# Substitutions in a nanobody directed at an HPt domain protein

The target was an HPt (histidine phosphotransfer) domain-containing protein from Caulobacteraceae, possibly represented here by a single domain. Its site was a largely helical surface on which a patch of leucines lay among acidic side chains.

Target sequence: MTTADPLAPLRAKFLVRVADDLARLRAADTSMKDRHYIVHRLAGAAGVFGYAGVTDLARDLDDLLLDQGEAPPEAFAELIAALEGLG

Starting nanobody: QVQLVESGGGLVQPGGSLRLSCVASGFTSGIGVWNWFRQAPGKEREFVAGVFGSPAITYYADSVKGRFTVSRDDAKNTVYLQMNSLKPEDTGVYYCKRFFRETQESLWGQGTQVTVSS

The predicted pose of the binder on its target:
């Protein structure tokens, strides 16, 4: 029986990138522009792999960043926690 | 056509409480990003509180932390601002704002006046 996930190679690549995303989001010197880039990419990508919690949070945070150009530390902490739950 | 309508403002003594409401009419989808702003006479509009995400993530300006609480009722398309321990410096017109992903624009309400005076 095949249990093949036809997206498995892309999922593996996504999860490897999550480790880098976490390191960048945790770093105090990461710019808001770089944080927004990560959030925007996650908003577009995480849902493909069924990570609805990350997807929904990233989309809402992307909206906040598009509107205001910044977001509170609490918002990034929640995203970090959601990302840590993957895997 | 979506409109935001604030209510609940008024005149209150220092130390008093008010609860503001903001309802979105004509809209039935999405949780959205909601914010409260205020504007005192002669000053720029400033951020007060916001809420987004599921479960709700709330955040506040330093000047209101511990005194104000933002919440929302998704079923009613309504956001609330509970304001306790009000000070004269809280006086101003309070506006709700909601960002809409579909248009990538924010809508603002008309504002509700809050006056804290002895």
């Amino acid at each position: 029986m095949t249990t093949a996930d036809p997206l498995a190679p892309l999922r593996a690549k996504f999860l490897v990138r999550v480790a880098d995303d976490l390191a960048r989001l945790r770093a105090a010197d990461t710019s808001m522009k770089d944080r927004h880039y990560i959030v925007h990419r996650l908003a577009g990508a995480a849902g493909v792999f069924g990570y609805a919690g990350v997807t929904d949070l990233a989309r809402d945070l992307d909206d906040l960043l598009l509107d205001q150009g910044e977001a509170p530390p609490e918002a990034f902490a929640e995203l970090i926690a959601a990302l840590e739950g993957l895997g | 056509q979506v409109q935001l309508v604030e209510s609940g403002g008024g005149l209150v003594q220092p130390g008093g409480s008010l609860r503001l409401s903001c309802v979105a009419s004509g809209f039935t989808s999405g949780i959205g990003v909601w914010n409260w702003f205020r504007q005192a006479p002669g000053k720029e509009r400033e951020f007060v509180a916001g809420v987004f995400g599921s479960p709700a993530i709330t955040y506040y300006a330093d000047s209101v932390k511990g005194r104000f609480t933002v919440s929302r009722d998704d079923a009613k398309n309504t956001v609330y601002l509970q304001m306790n321990s009000l000070k004269p410096e809280d006086t101003g017109v309070y506006y709700c704002k909601r960002f809409f992903r579909e248009t990538q624009e924010s809508l603002w309400g008309q504002g509700t006046q809050v006056t804290v005076s002895s």

All structures and outcomes came from computation, and none was measured in the laboratory. Residues were numbered sequentially along each chain, without an antibody numbering scheme.

In the starting model, all three of the nanobody's binding loops (CDRs) met the target. CDR1 reached target Leu64 and Gln68, CDR2 covered the leucine patch and its edges, and CDR3 faced target Asp63 and Asp67. Each candidate was made from, and compared with, the best design so far, called the parent.

1. The substitutions N35G, F52N and R101Q were predicted to destabilize the complex greatly. In the parent, CDR1 Asn35 hydrogen-bonded to target Gln68, CDR2 Phe52 lay against target Asp60, Leu61, Leu64 and Ala75, and CDR3 Arg101 formed a salt bridge with target Asp63. The candidate gave up an amide, a hydrophobic ring and a positive charge at these positions and could not be placed reliably on the target. Any of the losses may have contributed.

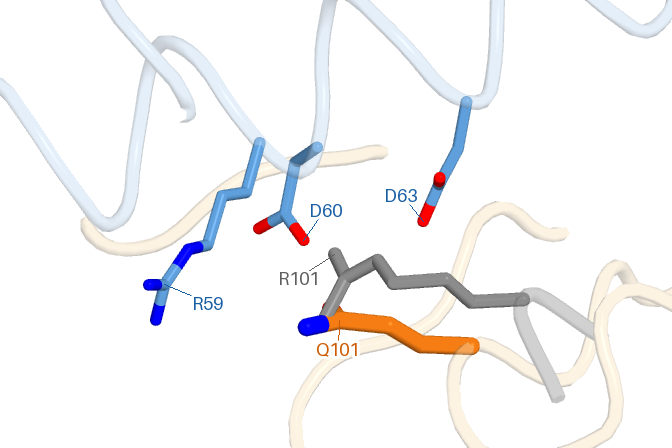
R101Q is overlaid on the parent's pose, with the old side chain gray, the new one orange, and target Arg59, Asp60 and Asp63 blue. Here and below, any dashes link polar atoms that lie close in one sampled model; a bond that most other predictions lack is treated as absent in the text.

2. A candidate with I57P and Y59N in CDR2 was predicted to bind far more weakly. Binder Ile57 had rested against target Glu78, and binder Tyr59 against target Leu64 and Pro72, but no dependable binding arrangement remained. Proline may have distorted the backbone, and asparagine was probably too small and polar to replace the ring.

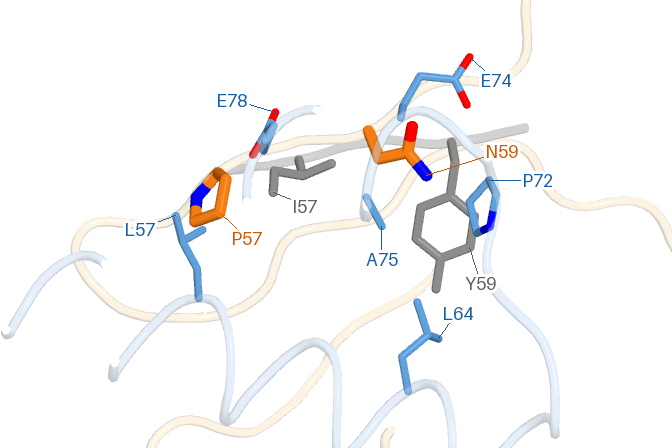
I57P and Y59N are shown with target Leu64, Pro72, Glu78 and their neighbours.

3. Combining F52D and Y59R in CDR2 with S106I in CDR3 severely weakened predicted binding. Two aromatic residues that had touched target Leu64 became charged, and binder Ser106 lost the hydroxyl suited to its hydrogen bond with target Asp67. The candidate's position was uncertain, although an aspartate seemed a poor match for leucines bordered by target Asp60.

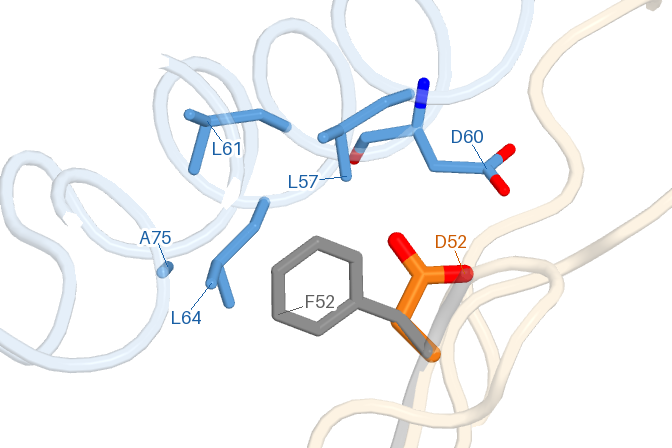
F52D is overlaid on the parent's pose near target Asp60, Leu61, Leu64 and Ala75.

4. The pair V33G and Y59F was predicted to destabilize the complex. In CDR1, Val33 had touched target Leu64, whereas glycine made no lasting contact, and binder Phe52 also lost that leucine. The new Phe59 kept the tyrosine's contacts with target Leu64 and Pro72. This pointed to reduced packing around position 33, though a cost from removing the tyrosine hydroxyl could not be excluded.

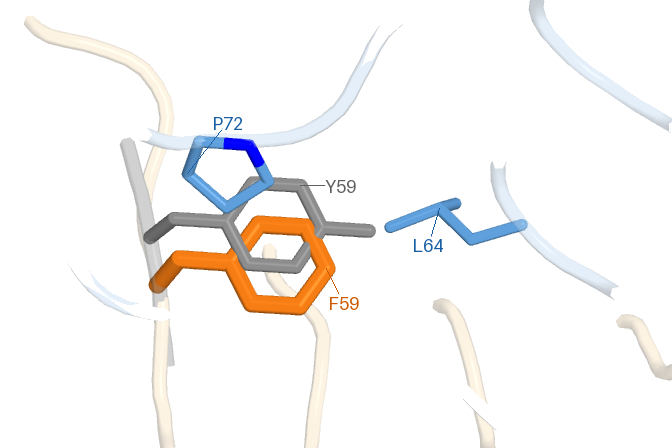
Y59F is shown beside target Leu64 and Pro72.

5. With I57E in CDR2 and F99V in CDR3, the nanobody was predicted to bind much more weakly. The first put a negative charge where isoleucine had met target Glu78, and the second shortened a side chain that had spanned target Asp63, Leu66 and Asp67. Repulsion and lost packing were both plausible, but the model was too uncertain to show new contacts.

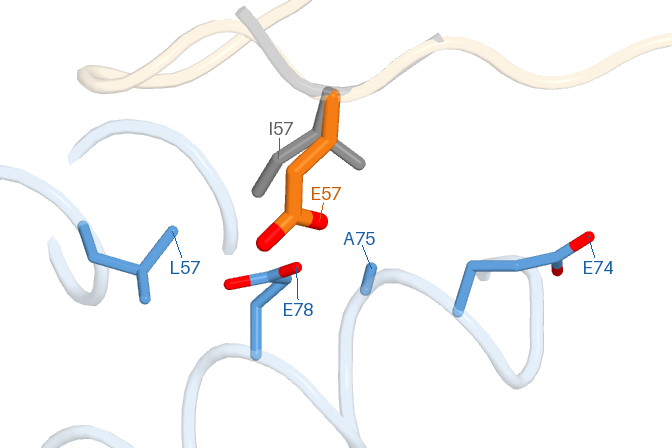
I57E is overlaid on the parent's pose near target Leu57, Glu74, Ala75 and Glu78.

6. The substitutions V33T, F52M and F99Y were predicted to stabilize the complex, and all three passed into a new parent. Binder Met52 kept the old ring's contacts with target Asp60, Leu61 and Ala75, and binder Tyr99 stayed against target Asp63 and Asp67 but left Leu66. Packing on target Leu64 diminished, with binder Thr33 only grazing it, and binder Asn35 lost its hydrogen bond. However, CDR2 Ser54 now touched target Asp56 and made backbone hydrogen bonds with target Leu57 and Asp60. Flexible methionine may have let the loop settle closer, although no substitution was tested alone.

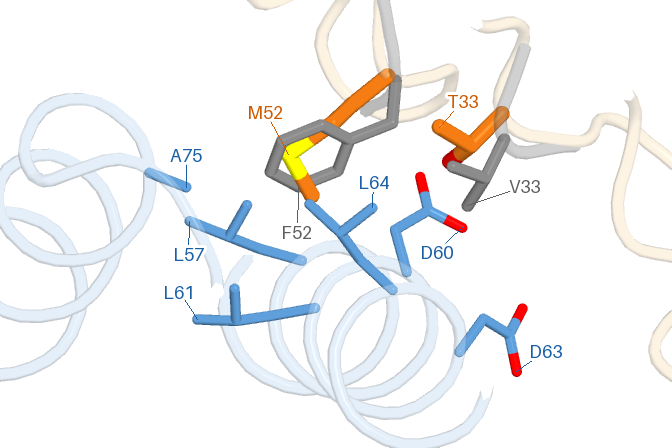
F52M and V33T are shown with target Asp60, Leu61, Leu64, Ala75 and nearby residues.

7. Introducing N35G and K97L greatly destabilized the predicted complex. Binder Asn35 had only brushed target Leu64 and Gln68 in this parent, whereas CDR3 Lys97 had formed a salt bridge with target Asp67. No reliable placement emerged. Leucine could not preserve the charge pair, which was a likely cause, but glycine might also have loosened the nanobody's structure.

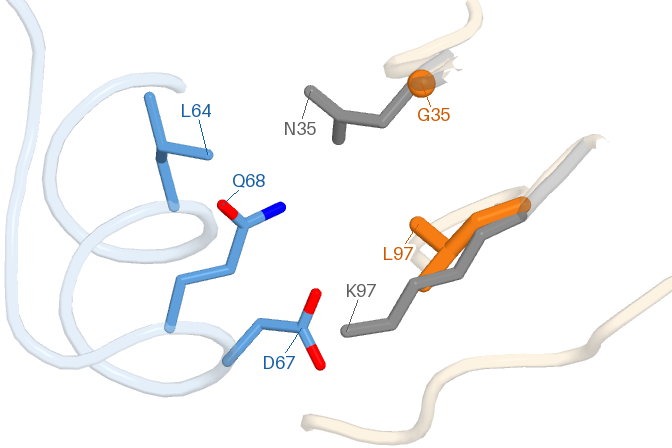
K97L and N35G are overlaid on the parent's pose beside target Leu64, Asp67 and Gln68.

8. A candidate carrying S54I and P55A in CDR2 was predicted to bind more tightly and became the parent. Binder Ile54 retained the serine's contact with target Asp56 and its backbone hydrogen bond to target Asp60, though not the bond to Leu57. Binder Ala55 touched target Leu57 as proline had, and added a backbone hydrogen bond to Asp60. Elsewhere, binder Gly53 lost its bond to that aspartate, and binder Tyr59 regained target Leu64. Unlike proline, alanine has a backbone NH to donate, which may have helped.

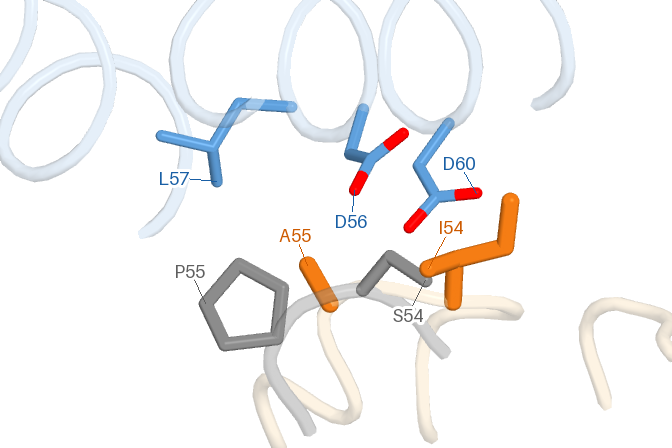
S54I and P55A are shown with target Asp56, Leu57 and Asp60.

9. Much weaker binding was predicted for A56S, Y99D and R101P together. CDR2 Ala56 had scarcely reached target Asp60, but binder Tyr99 had lain against target Asp63 and Asp67, and binder Arg101 had formed salt bridges with target Asp60 and Asp63. The candidate had no well-defined binding mode. Removing a positive charge and adding a negative one probably suited this acidic surface poorly, and proline may have bent CDR3.

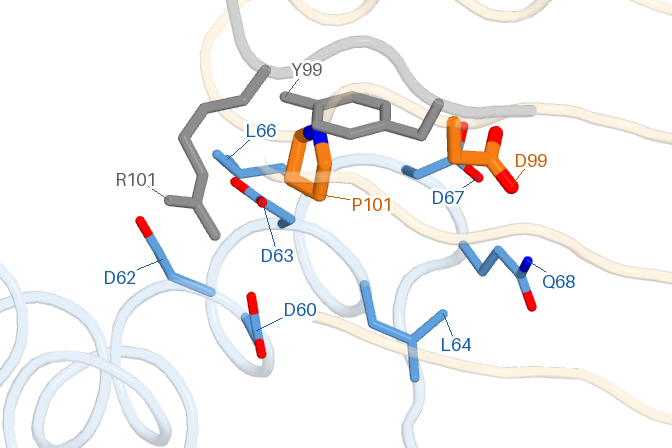
R101P and Y99D are overlaid on the parent's pose near target Asp60, Asp63 and Asp67.

10. The CDR2 substitutions G53S and Y59N were predicted to destabilize the complex severely. Binder Gly53 had lightly touched target Asp60, while binder Tyr59 had covered target Leu64 and Pro72. As in candidate 2, which shared Y59N, the nanobody could not be positioned with confidence. The repetition suggested a need for the ring, although serine might also have crowded the loop.

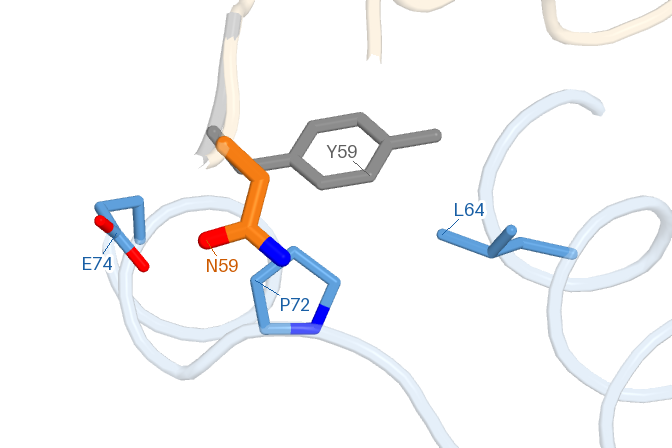
Y59N is overlaid on the parent's pose beside target Leu64, Pro72 and Glu74.

11. With T28D and A55Y, the nanobody was predicted to bind more tightly, and both substitutions were carried forward. Position 28 in CDR1 made no persistent contact before or after. Binder Tyr55 lay across target Asp56 as well as Leu57, although binder positions 54 and 55 lost their backbone bonds to target Asp60. Binder Met52 reached target Leu64, and framework Phe37 and Phe47 met target Gln68 and Pro72, respectively. Broader packing probably outweighed the lost bonds, but the two substitutions were not separated.

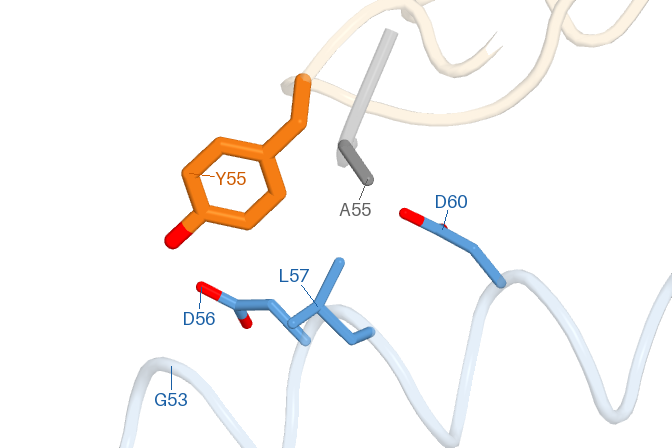
A55Y is shown with target Gly53, Asp56, Leu57 and Asp60.

12. The CDR1 pair G30E and W34M was predicted to weaken binding. Neither position held a steady target contact in parent or candidate. Nevertheless, binder Asn35 lost the hydrogen bond to target Gln68 that the parent had recovered, and binder Arg101 lost its salt bridge to target Asp60, while binder Tyr99 gained contact with target Leu66. The effect was presumably indirect, perhaps because the bulky tryptophan had supported the loops.

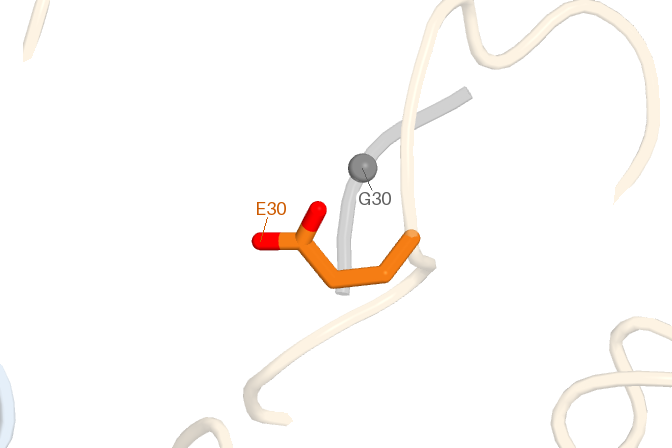
G30E is shown with no target residue near enough to be drawn.

13. Pairing S29D with G30E left predicted binding essentially unchanged, and the parent was retained. Neither CDR1 position engaged the target consistently, with or without the added charge. The tolerance of G30E here suggested, without proving, that W34M had been the costly substitution in candidate 12.

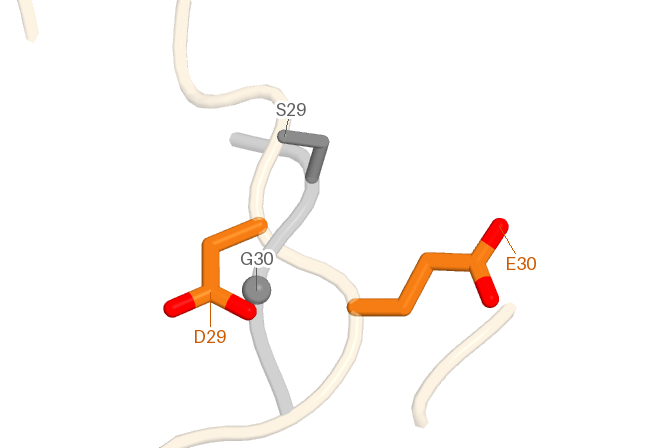
S29D and G30E are shown with no target residue in drawing range.

14. The substitutions M52E and Y99K were predicted to destabilize the complex greatly. Binder Met52 had contacted target Asp60, Leu61, Leu64 and Ala75, but glutamate kept only Asp60 and brought its charge close to both that residue and target Asp63. Binder Lys99 made no lasting contact, despite the aspartates that tyrosine had touched. The nanobody shifted, gaining CDR2 contacts with target Asp60 while its Asn35, Phe37 and Phe47 lost their contacts with target Gln68 or Pro72. Repulsion and lost packing probably acted together.

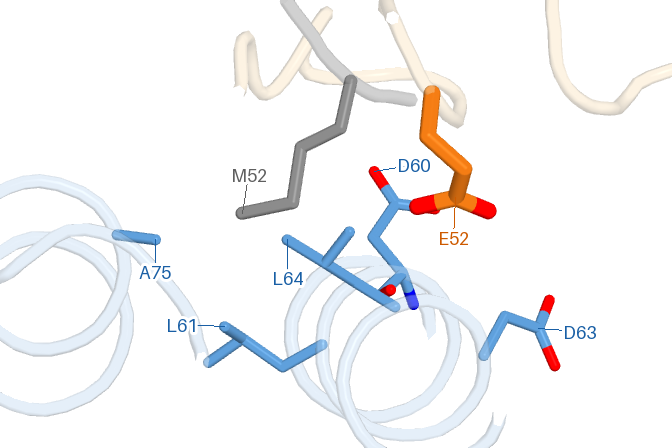
M52E is shown among target Asp60, Leu61, Asp63, Leu64 and Ala75.

15. A candidate with Y59F and R101T was predicted to bind far more weakly. Binder Tyr59 had contacted target Leu64, Pro72, Glu74 and Ala75, and binder Arg101 had paired with target Asp60 and Asp63. The new contacts could not be assigned reliably. Since phenylalanine had preserved the ring's packing in candidate 4, loss of the arginine's charge seemed the likelier cause.

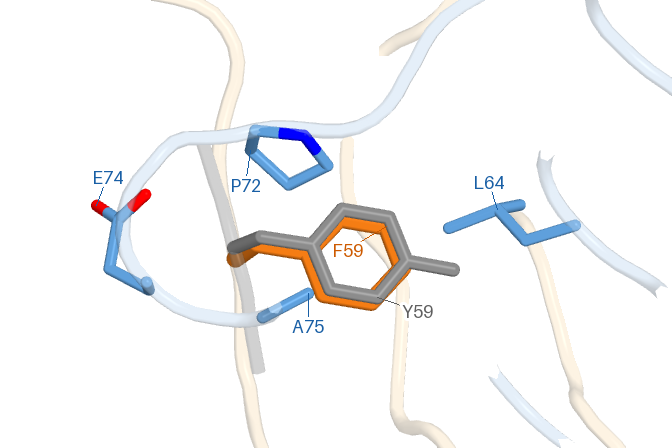
Y59F is shown with target Leu64, Pro72, Glu74 and Ala75.

16. Together, I57L and S106F caused a large fall in predicted stability. Binder Ile57 had leaned on target Glu78, and binder Ser106 had hydrogen-bonded to target Asp67, but the candidate found no convincing position. Phenylalanine could not make that bond and may have been too bulky, although the altered branching of leucine could also have mattered.

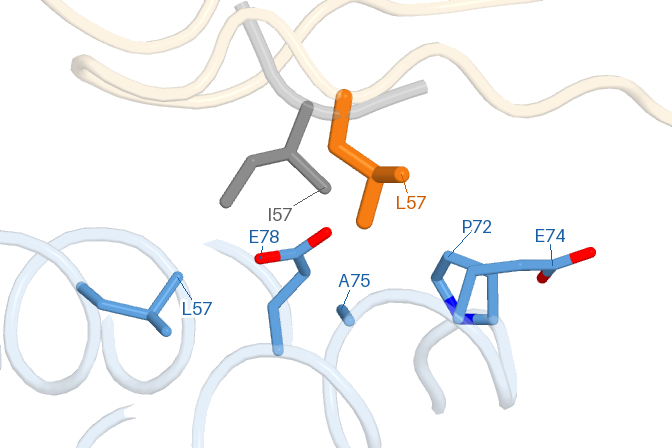
I57L is shown near target Leu57, Pro72, Glu74, Ala75 and Glu78.

The best design overall was candidate 11, which carried T28D, V33T, F52M, S54I, A55Y (P55Y relative to the start) and F99Y. It was predicted to bind far more tightly than the starting nanobody, with moderate confidence in the modelled interface.

Final nanobody: QVQLVESGGGLVQPGGSLRLSCVASGFDSGIGTWNWFRQAPGKEREFVAGVMGIYAITYYADSVKGRFTVSRDDAKNTVYLQMNSLKPEDTGVYYCKRYFRETQESLWGQGTQVTVSS

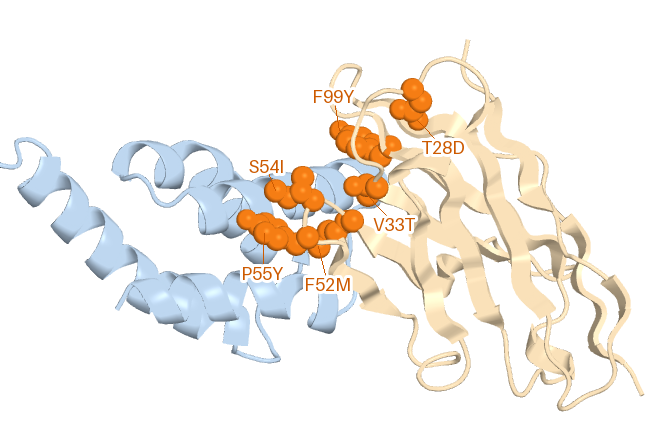
The final complex is shown with the target pale blue, the binder pale orange, and side chains that differ from the start as orange spheres.

Against this target, the predictions favored uncharged packing residues in CDR2. Binder Met52 covered target Leu61 and Leu64, Ile54 and Tyr55 lay against target Asp56, Ile57 met target Glu78, and aromatic Tyr59 spanned target Leu64 and Pro72. The framework extended the interface through Phe37 and Phe47, and through polar contacts from Tyr60 and Lys65 to target Glu74.

Along the acidic helix, the favored binder offered positive charges and hydrogen bond donors: Arg101 for target Asp60 and Asp63, Lys97 and Ser106 for target Asp67, and Asn35 for target Gln68. An aromatic ring at binder position 99 lay between these charge pairs. The predictions disfavored candidates that put acids at binder positions 52, 57 or 99, removed the rings at 34, 59 or 99, or gave up the polar partners of the target's aspartates. Because substitutions were always made in groups, each of these preferences remained an inference.